Scientist: The target is an activator of Hsp90 ATPase-like protein from Microbacterium: MPFRNAATLQAWLEEFLASGDHAGFAGTVRVIPQDGADGADTGLVGVKFERLSTTTAIRPEQPGSARWLVSFEPRDTPVSMPPEQVSALAEDLTYVARLCRFLEQKSAQYLEGDQP

The starting binder is a nanobody: QVQLQESGGGLVQAGGSLRLSCAASGFTTGPLLDGWYRQAPGKEREFVAWILFDGYTEYADSVKGRFTISRDNAKNTVYLQMNSLKPEDTAVYYCARATWEGFPLIQYWGQGTQVTVSS

A model of the two together, with the target as the first chain:
């Protein structure tokens, strides 16, 4: 079974959420389902921040890579926030980075062919 | 008012090329992703290619190396360049868009454009 299809990513996301690393995140994290042929890395993770309109995705650096990137949509207009909202965003970004590192760890373990 | 409109389909001999276009209009937010799907007679619709908002792409194994998805943000248009076409590529091709309002599902589909590859 490809390790990054939607079902695999869903299972990994559920494992992350069960570990308690979900605490403090105000937005939404969802697997983006991608129905494809028996293809490989077809799943992605989308992030919707509660109070920031910038769209964000967590996706492989390259197809088949165990490395992942957090990608932010470019903005056409400035965003201004009071300091407390900036602090809340920093916590949200820390959560997203933690999830991204988790996905890298799961991907690397899977690609090694060892199933602990 | 939101629309996805495909164009560029047609009849082509095996080994030939076509470029499909999908013009998007009426959207108030940018896409999460745009994609191409196809459906041959008597078969289920299948994934062909995706392009994420940051340019990251993925392809079905059956088209890797032959097809290229791209996007021109200034024209709000997504393209599918199809090279080395084979009779099994014959299908109606649909463009699709996912936006953040319907996250994470694809919410918008074009009307489809016929591609026919003769041997």
């Amino acid at each position: 079974m490809p390790f990054r299809n939607a079902a695999t990513l869903q299972a990994w996301l559920e494992e992350f959420l069960a570990s308690g690393d979900h605490a403090g995140f105000a937005g939404t994290v969802r697997v983006i389902p991608q129905d494809g042929a028996d293809g490989a890395d077809t799943g992605l993770v989308g992030v919707k921040f509660e109070r920031l309109s910038t769209t964000t995705a967590i996706r492989p650096e390259q197809p088949g890579s165990a490395r992942w990137l957090v990608s932010f949509e470019p903005r056409d207009t400035p965003v201004s926030m009071p300091p407390e909202q900036v602090s809340a965003l920093a916590e949200d970004l820390t959560y997203v980075a933690r999830l991204c590192r988790f996905l890298e760890q799961k991907s690397a373990q899977y690609l090694e062919g060892d199933q602990p | 008012q939101v629309q996805l409109q495909e164009s560029g389909g047609g009849l082509v001999q095996a080994g030939g090329s076509l470029r499909l276009s999908c013009a998007a209009s009426g959207f108030t937010t940018g896409p999460l992703l745009d994609g191409w799907y196809r459906q041959a007679p008597g078969k289920e619709r299948e994934f062909v290619a995706w392009i994420l908002f940051d340019g990251y792409t993925e392809y079905a194994d059956s088209v890797k190396g032959r097809f290229t998805i791209s996007r021109d943000n200034a024209k709000n248009t997504v393209y599918l360049q199809m090279n080395s076409l084979k009779p099994e590529d014959t299908a109606v091709y649909y463009c699709a868009r996912a936006t953040w309002e319907g996250f994470p599902l694809i919410q918008y589909w074009g009307q489809g454009t016929q591609v026919t590859v003769s041997s």

How does it sit?

Colleague: Numbering sequentially rather than by an antibody scheme, its CDR2 lies across target strands and loops around Leu44, Arg59 and Ser71. CDR3 reaches target Arg30 and Gly46, CDR1 touches target Ile32, and framework Phe47 meets the target loop around Asp35. All structures and outcomes here are computed predictions, not measurements. Each mutant is built on and compared with the template, the best design so far.

Scientist: Binder Trp50 rests against target Ile32, Pro33, Gln34 and Leu44. Binder Asp54 salt-bridges target Arg59 and hydrogen-bonds to Ser71. Quick check on W50Y with D54S: gain, loss, or wash?

Colleague: A large predicted loss, with no reliable placement of the binder. A smaller ring and a missing negative charge could both contribute.

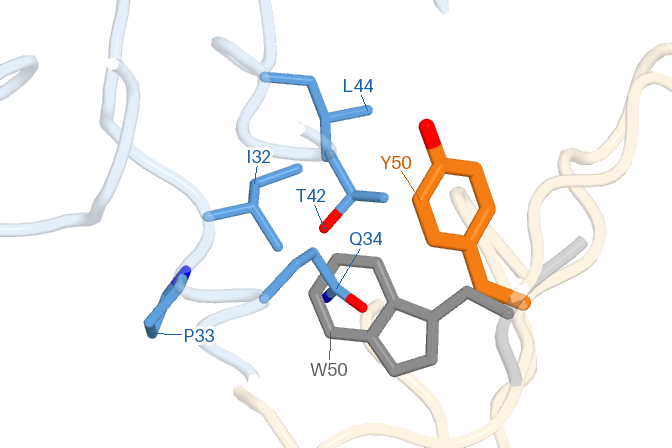
W50Y near target Ile32, Gln34 and Leu44, with the old side chain gray, the new one orange and target residues blue. Dashes in these pictures mark polar contacts in a single prediction; the text follows the consensus of the predictions, so the two can differ.

Scientist: Binder Tyr56 lies against target Leu44, Arg59, Pro60, Gln62 and Pro63. Does Y56E, together with D54L at the salt bridge, impair binding?

Colleague: Yes, predicted binding is badly impaired, and the pose is uncertain. Leucine cannot keep the bridge, and glutamate probably replaces the aromatic surface poorly.

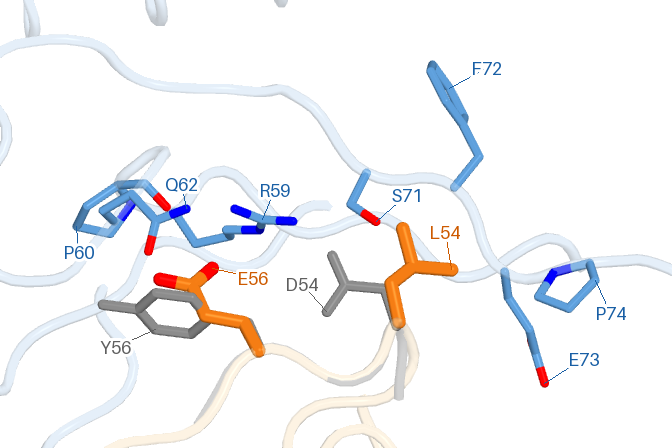
Y56E and D54L laid onto the template's pose, near target Arg59, Pro60 and Ser71.

Scientist: Binder Leu52 touches target Leu44 and Arg59. Suppose L52I were present, with D54G removing the neighboring acid. Would this be a poorer binder?

Colleague: Yes, a far poorer one in the prediction, without a dependable pose. The lost bridge may explain it, though isoleucine's different branching could also matter.

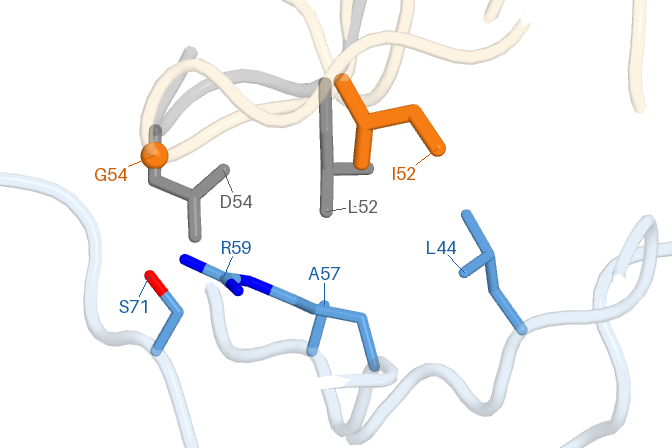
L52I and D54G laid onto the template's pose, near target Leu44, Arg59 and Ser71.

Scientist: In CDR3, Pro104 leans on target Arg30. Is P104E a gain, a loss, or a wash?

Colleague: A large predicted gain, and this becomes the template. Glu104 itself holds no steady contact, but the pose shifts. Binder Leu33 reaches target Ile32, while binder Phe47 and Trp50 trade some earlier contacts for target Thr42. Removing proline may free the loop, and an acid may suit the positive charge nearby.

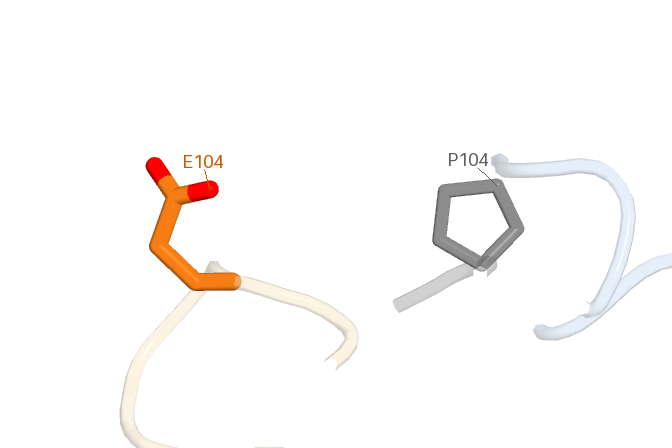
P104E with the old binder laid onto the new pose, and no target residue close enough to draw.

Scientist: Binder Phe53 nestles against target Thr55 to Ala57 and Ser71 to Glu73, while binder Glu58 only grazes the target around Asp41 and Pro63. Does F53E with E58Y hurt binding?

Colleague: Yes, severely by prediction, leaving no trustworthy pose. Replacing a ring with an acid beside target Glu73 seems unfavorable, but neither swap is isolated.

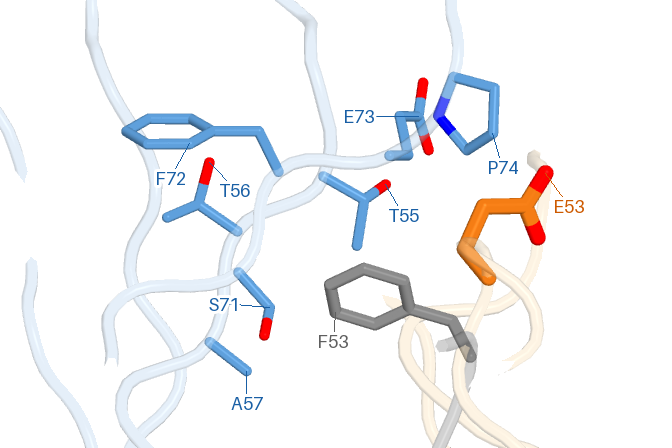
F53E beside target Thr55, Ala57, Phe72 and Glu73.

Scientist: Binder Leu52 now touches target Ala57 and Arg59. Suppose L52V came with F53Y next door. Would binding be poorer?

Colleague: Yes, much poorer as modelled. Tyr53 keeps the ring's contacts and adds hydrogen bonds to the target backbone at Thr55, Ala57 and Ser71, while binder Val52 merely brushes target Leu44. Those bonds may not repay the lost packing or the cost of burying a hydroxyl.

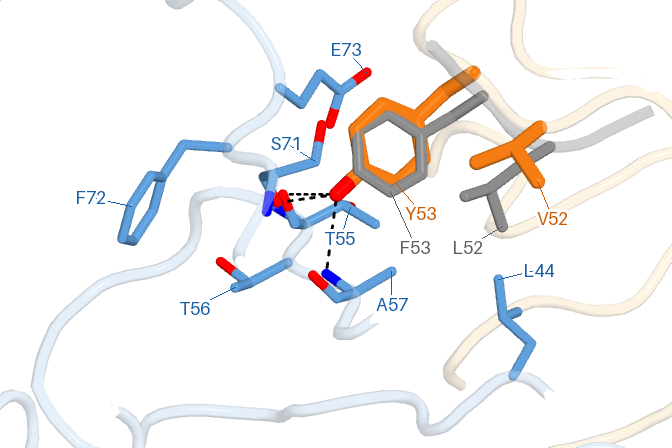
F53Y and L52V among target Leu44, Thr55, Ala57 and Ser71.

Scientist: CDR3's Leu105 sits against target Arg30, Ile32 and Pro33. Quick check on L105F, plus F53I in the pocket by target Phe72: gain, loss, or wash?

Colleague: A heavy predicted loss, with no convincing placement. Isoleucine may fill the pocket badly, or phenylalanine may crowd the CDR3 contact.

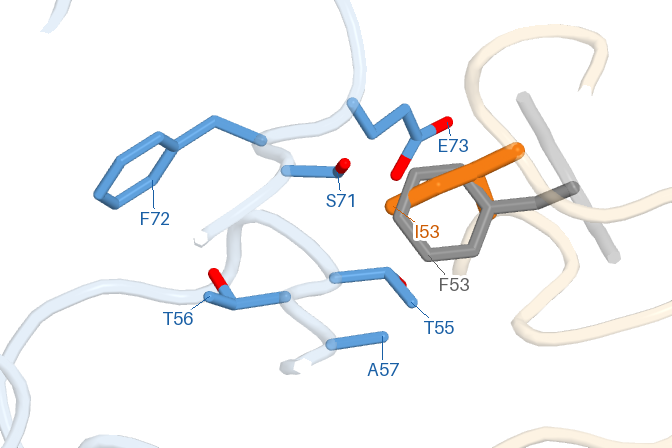
F53I beside target Thr55, Ala57 and Phe72.

Scientist: Does F53L alone, in that same pocket, impair binding?

Colleague: Yes, predicted binding is weaker, though the drop is less severe. Leucine touches the same target residues, so the contacts alone don't explain it. A flat ring may simply fit more snugly.

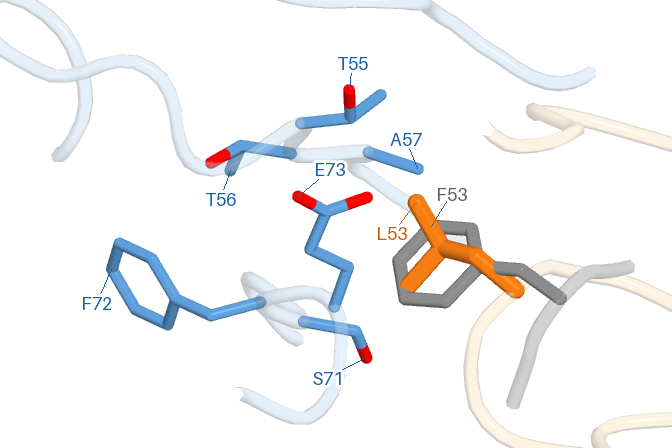
F53L beside target Thr55, Ala57, Ser71 and Phe72.

Scientist: Binder Trp50 now covers target Gln34, Thr42 and Leu44, and binder Leu52 still meets target Ala57 and Arg59. With W50T and L52Y, would this be a poorer binder?

Colleague: Yes, it is expected to be far poorer. Thr50 has no lasting contact, and Tyr52 touches target Leu44 and Arg59 but leaves Ala57. Threonine may be too short, or tyrosine too bulky.

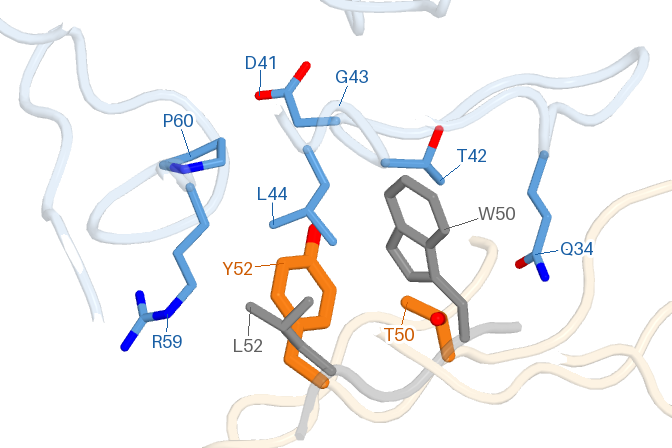
L52Y and W50T near target Gln34, Thr42, Leu44 and Arg59.

Scientist: CDR3's Trp100 spans target Thr28, Arg30 and Gly46 to Lys48. Take W100L, with W50P over target Leu44: gain, loss, or wash?

Colleague: A large computed loss. Leu100 keeps most of those contacts but loses target Thr28, and binder Pro50 only skims target Gln34. Both swaps remove surface, and proline may also distort the backbone.

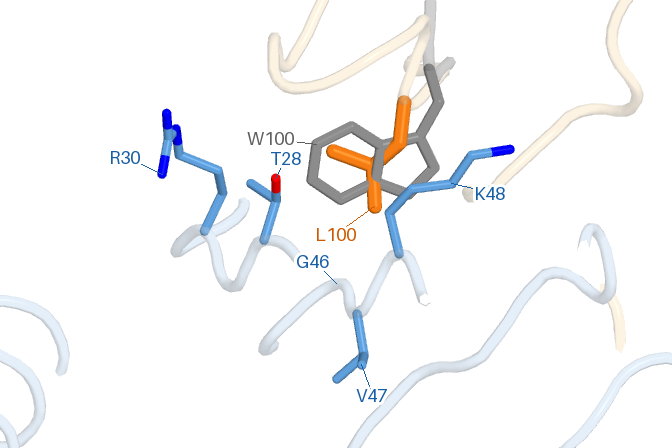
W100L against target Thr28, Arg30 and Lys48.

Scientist: Back to binder Leu105, against target Arg30, Ile32 and Pro33. Does L105D impair binding?

Colleague: Yes, predicted binding falls sharply. Asp105 scarcely reaches target Pro33, and some packing elsewhere is rearranged. Despite the nearby arginine, this spot seems to need a hydrophobic side chain.

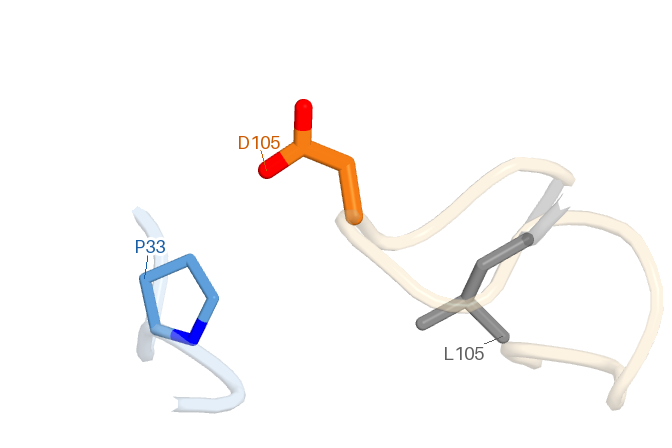
L105D near target Pro33, with the old binder laid onto the new pose.

Scientist: CDR1's Leu32 touches target Ile32. Suppose L32D were present, with D54P at the bridge to target Arg59. Would binding suffer?

Colleague: Yes, greatly in the prediction, and no clear pose emerges. Charge against a hydrophobic residue, the missing bridge or proline's rigidity could each be responsible.

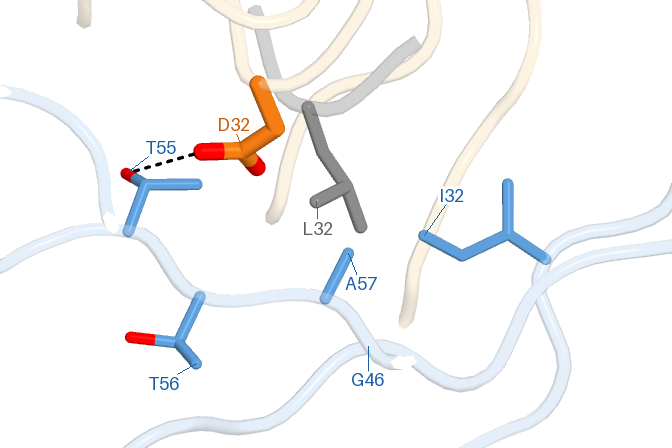
L32D near target Ile32, Gly46 and Thr55.

Scientist: CDR1's Gly30 has no steady contact, and CDR3's Phe103 now lies on target Gly27 and Lys48 to Glu50. Quick check on G30P with F103D: gain, loss, or wash?

Colleague: A predicted gain, so both swaps join the template. Asp103 salt-bridges target Lys48 and makes a backbone hydrogen bond with target Arg30. Binder Gly102 adds a backbone hydrogen bond with that lysine, while binder Pro30 just brushes target Thr55 and Glu73. Charge pairing plausibly helps, but proline may also steady CDR1.

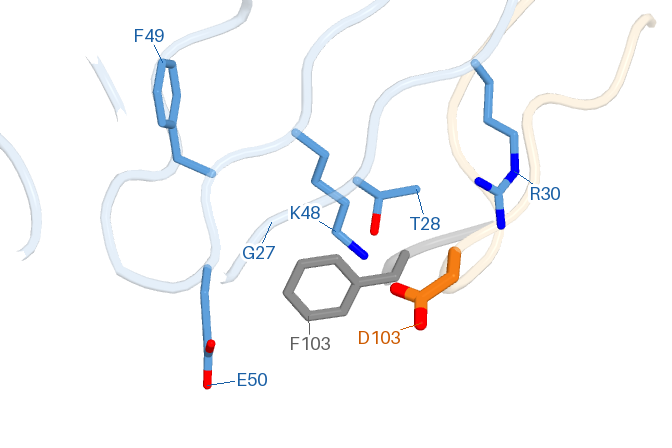
F103D near target Arg30, Lys48 and Glu50.

Scientist: Binder Trp50 now also hydrogen-bonds to target Gln34, and binder Glu58 touches target Pro63. Does W50L with E58N impair binding?

Colleague: No, it improves predicted binding, and both are carried forward. Leu50 gives up target Gln34 but keeps Thr42 and Leu44. Binder Asn58 retains its contact and hydrogen-bonds to the backbone of target Asp41. Leucine apparently supplies enough packing, and a neutral amide may suit that acidic neighbor, though the effects can't be separated.

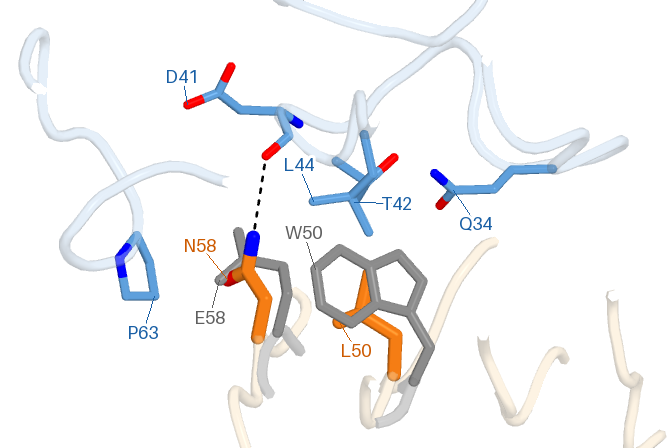
W50L and E58N near target Asp41, Thr42, Leu44 and Pro63.

Scientist: Binder Trp100 still spans the target strands carrying Arg30 and Lys48. Suppose W100L came alone. Would this be a poorer binder?

Colleague: Yes, far poorer as computed. Leu100 only grazes target Arg30 and Val47, and new framework contacts with target Gln34 and Asp35 don't compensate. Covering both strands probably takes the broad indole ring.

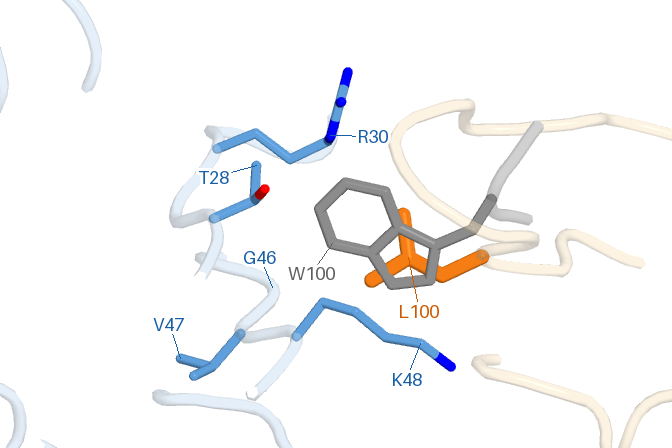
W100L near target Arg30, Val47 and Lys48.

Scientist: Binder Leu52 and Asp54 both still engage target Arg59. Is L52F with D54I a gain, a loss, or a wash?

Colleague: A large predicted loss. Phe52 touches target Ala57 and Ser71, binder Ile54 holds no stable contact, and binder Phe53 loses target Thr56 and Ala57. The cost likely comes from losing the bridge and disturbing the adjacent ring.

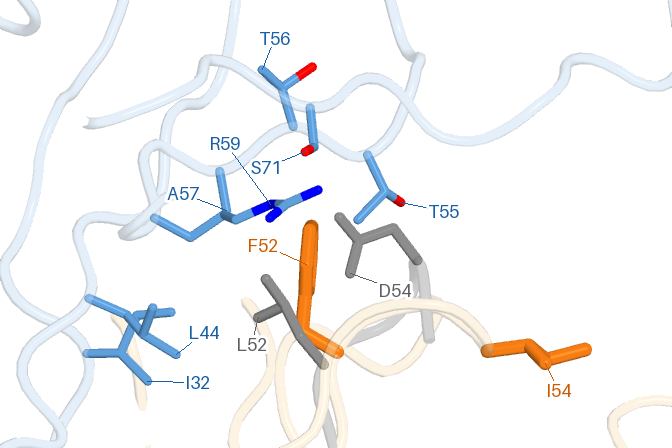
L52F and D54I near target Ala57, Arg59 and Ser71.

Scientist: Does D54W at that bridge, with W100Q over target Arg30 and Lys48, impair binding?

Colleague: Yes, modelled binding is much worse, and the binder cannot be placed reliably. The swaps probably weaken the CDR2 and CDR3 footholds together.

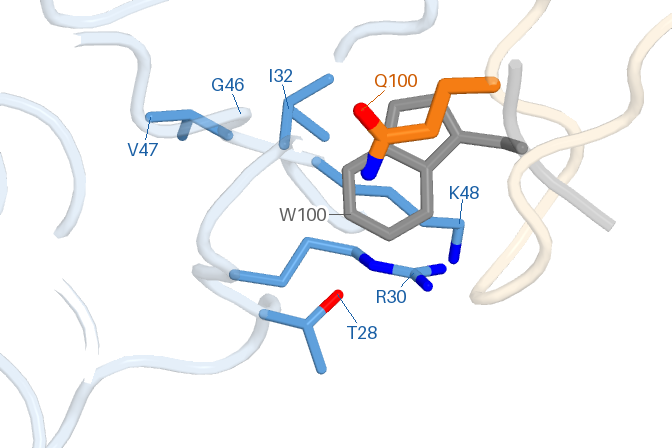
W100Q near target Arg30, Ile32 and Lys48.

Scientist: Which design ranks best overall?

Colleague: The one carrying G30P, W50L, E58N, F103D and P104E. It ranks far above the start, with a confidently predicted interface in which binder Glu104 now salt-bridges target Arg30. Its sequence is: QVQLQESGGGLVQAGGSLRLSCAASGFTTPPLLDGWYRQAPGKEREFVALILFDGYTNYADSVKGRFTISRDNAKNTVYLQMNSLKPEDTAVYYCARATWEGDELIQYWGQGTQVTVSS

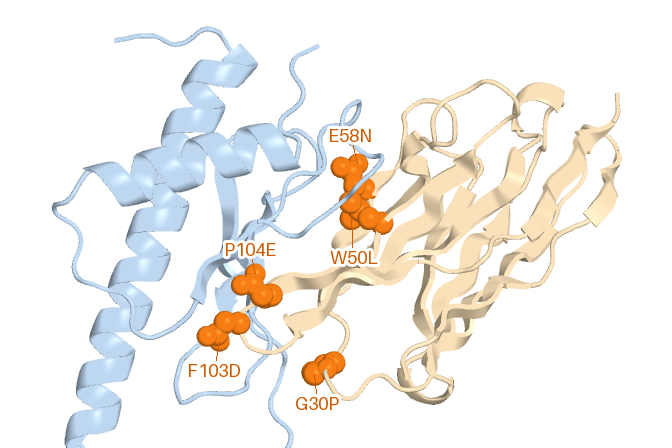
The whole final complex, with the target pale blue, the binder pale orange and side chains that differ from the start as orange spheres.

Scientist: So what does this target want from a binder?

Colleague: The predictions favor three hydrophobic anchors, each supported by a single swap: binder Phe53 between target Thr55 and Phe72, binder Trp100 across the strands bearing target Arg30 and Lys48, and binder Leu105 on target Ile32 and Pro33.

They also favor acids at binder positions 54, 103 and 104, facing target Arg59, Lys48 and Arg30 respectively, although 54 and 103 change only alongside other positions. Leucines at binder 50 and 52, Tyr56 and Asn58 complete the preferred CDR2 surface, again on evidence from paired swaps.

They argue against shrinking the aromatic anchors, putting an acid at binder 105 or giving up binder Asp54. Even conservative swaps around binder 52 and 53 fare poorly, and extra hydrogen bonds do not guarantee better predicted binding.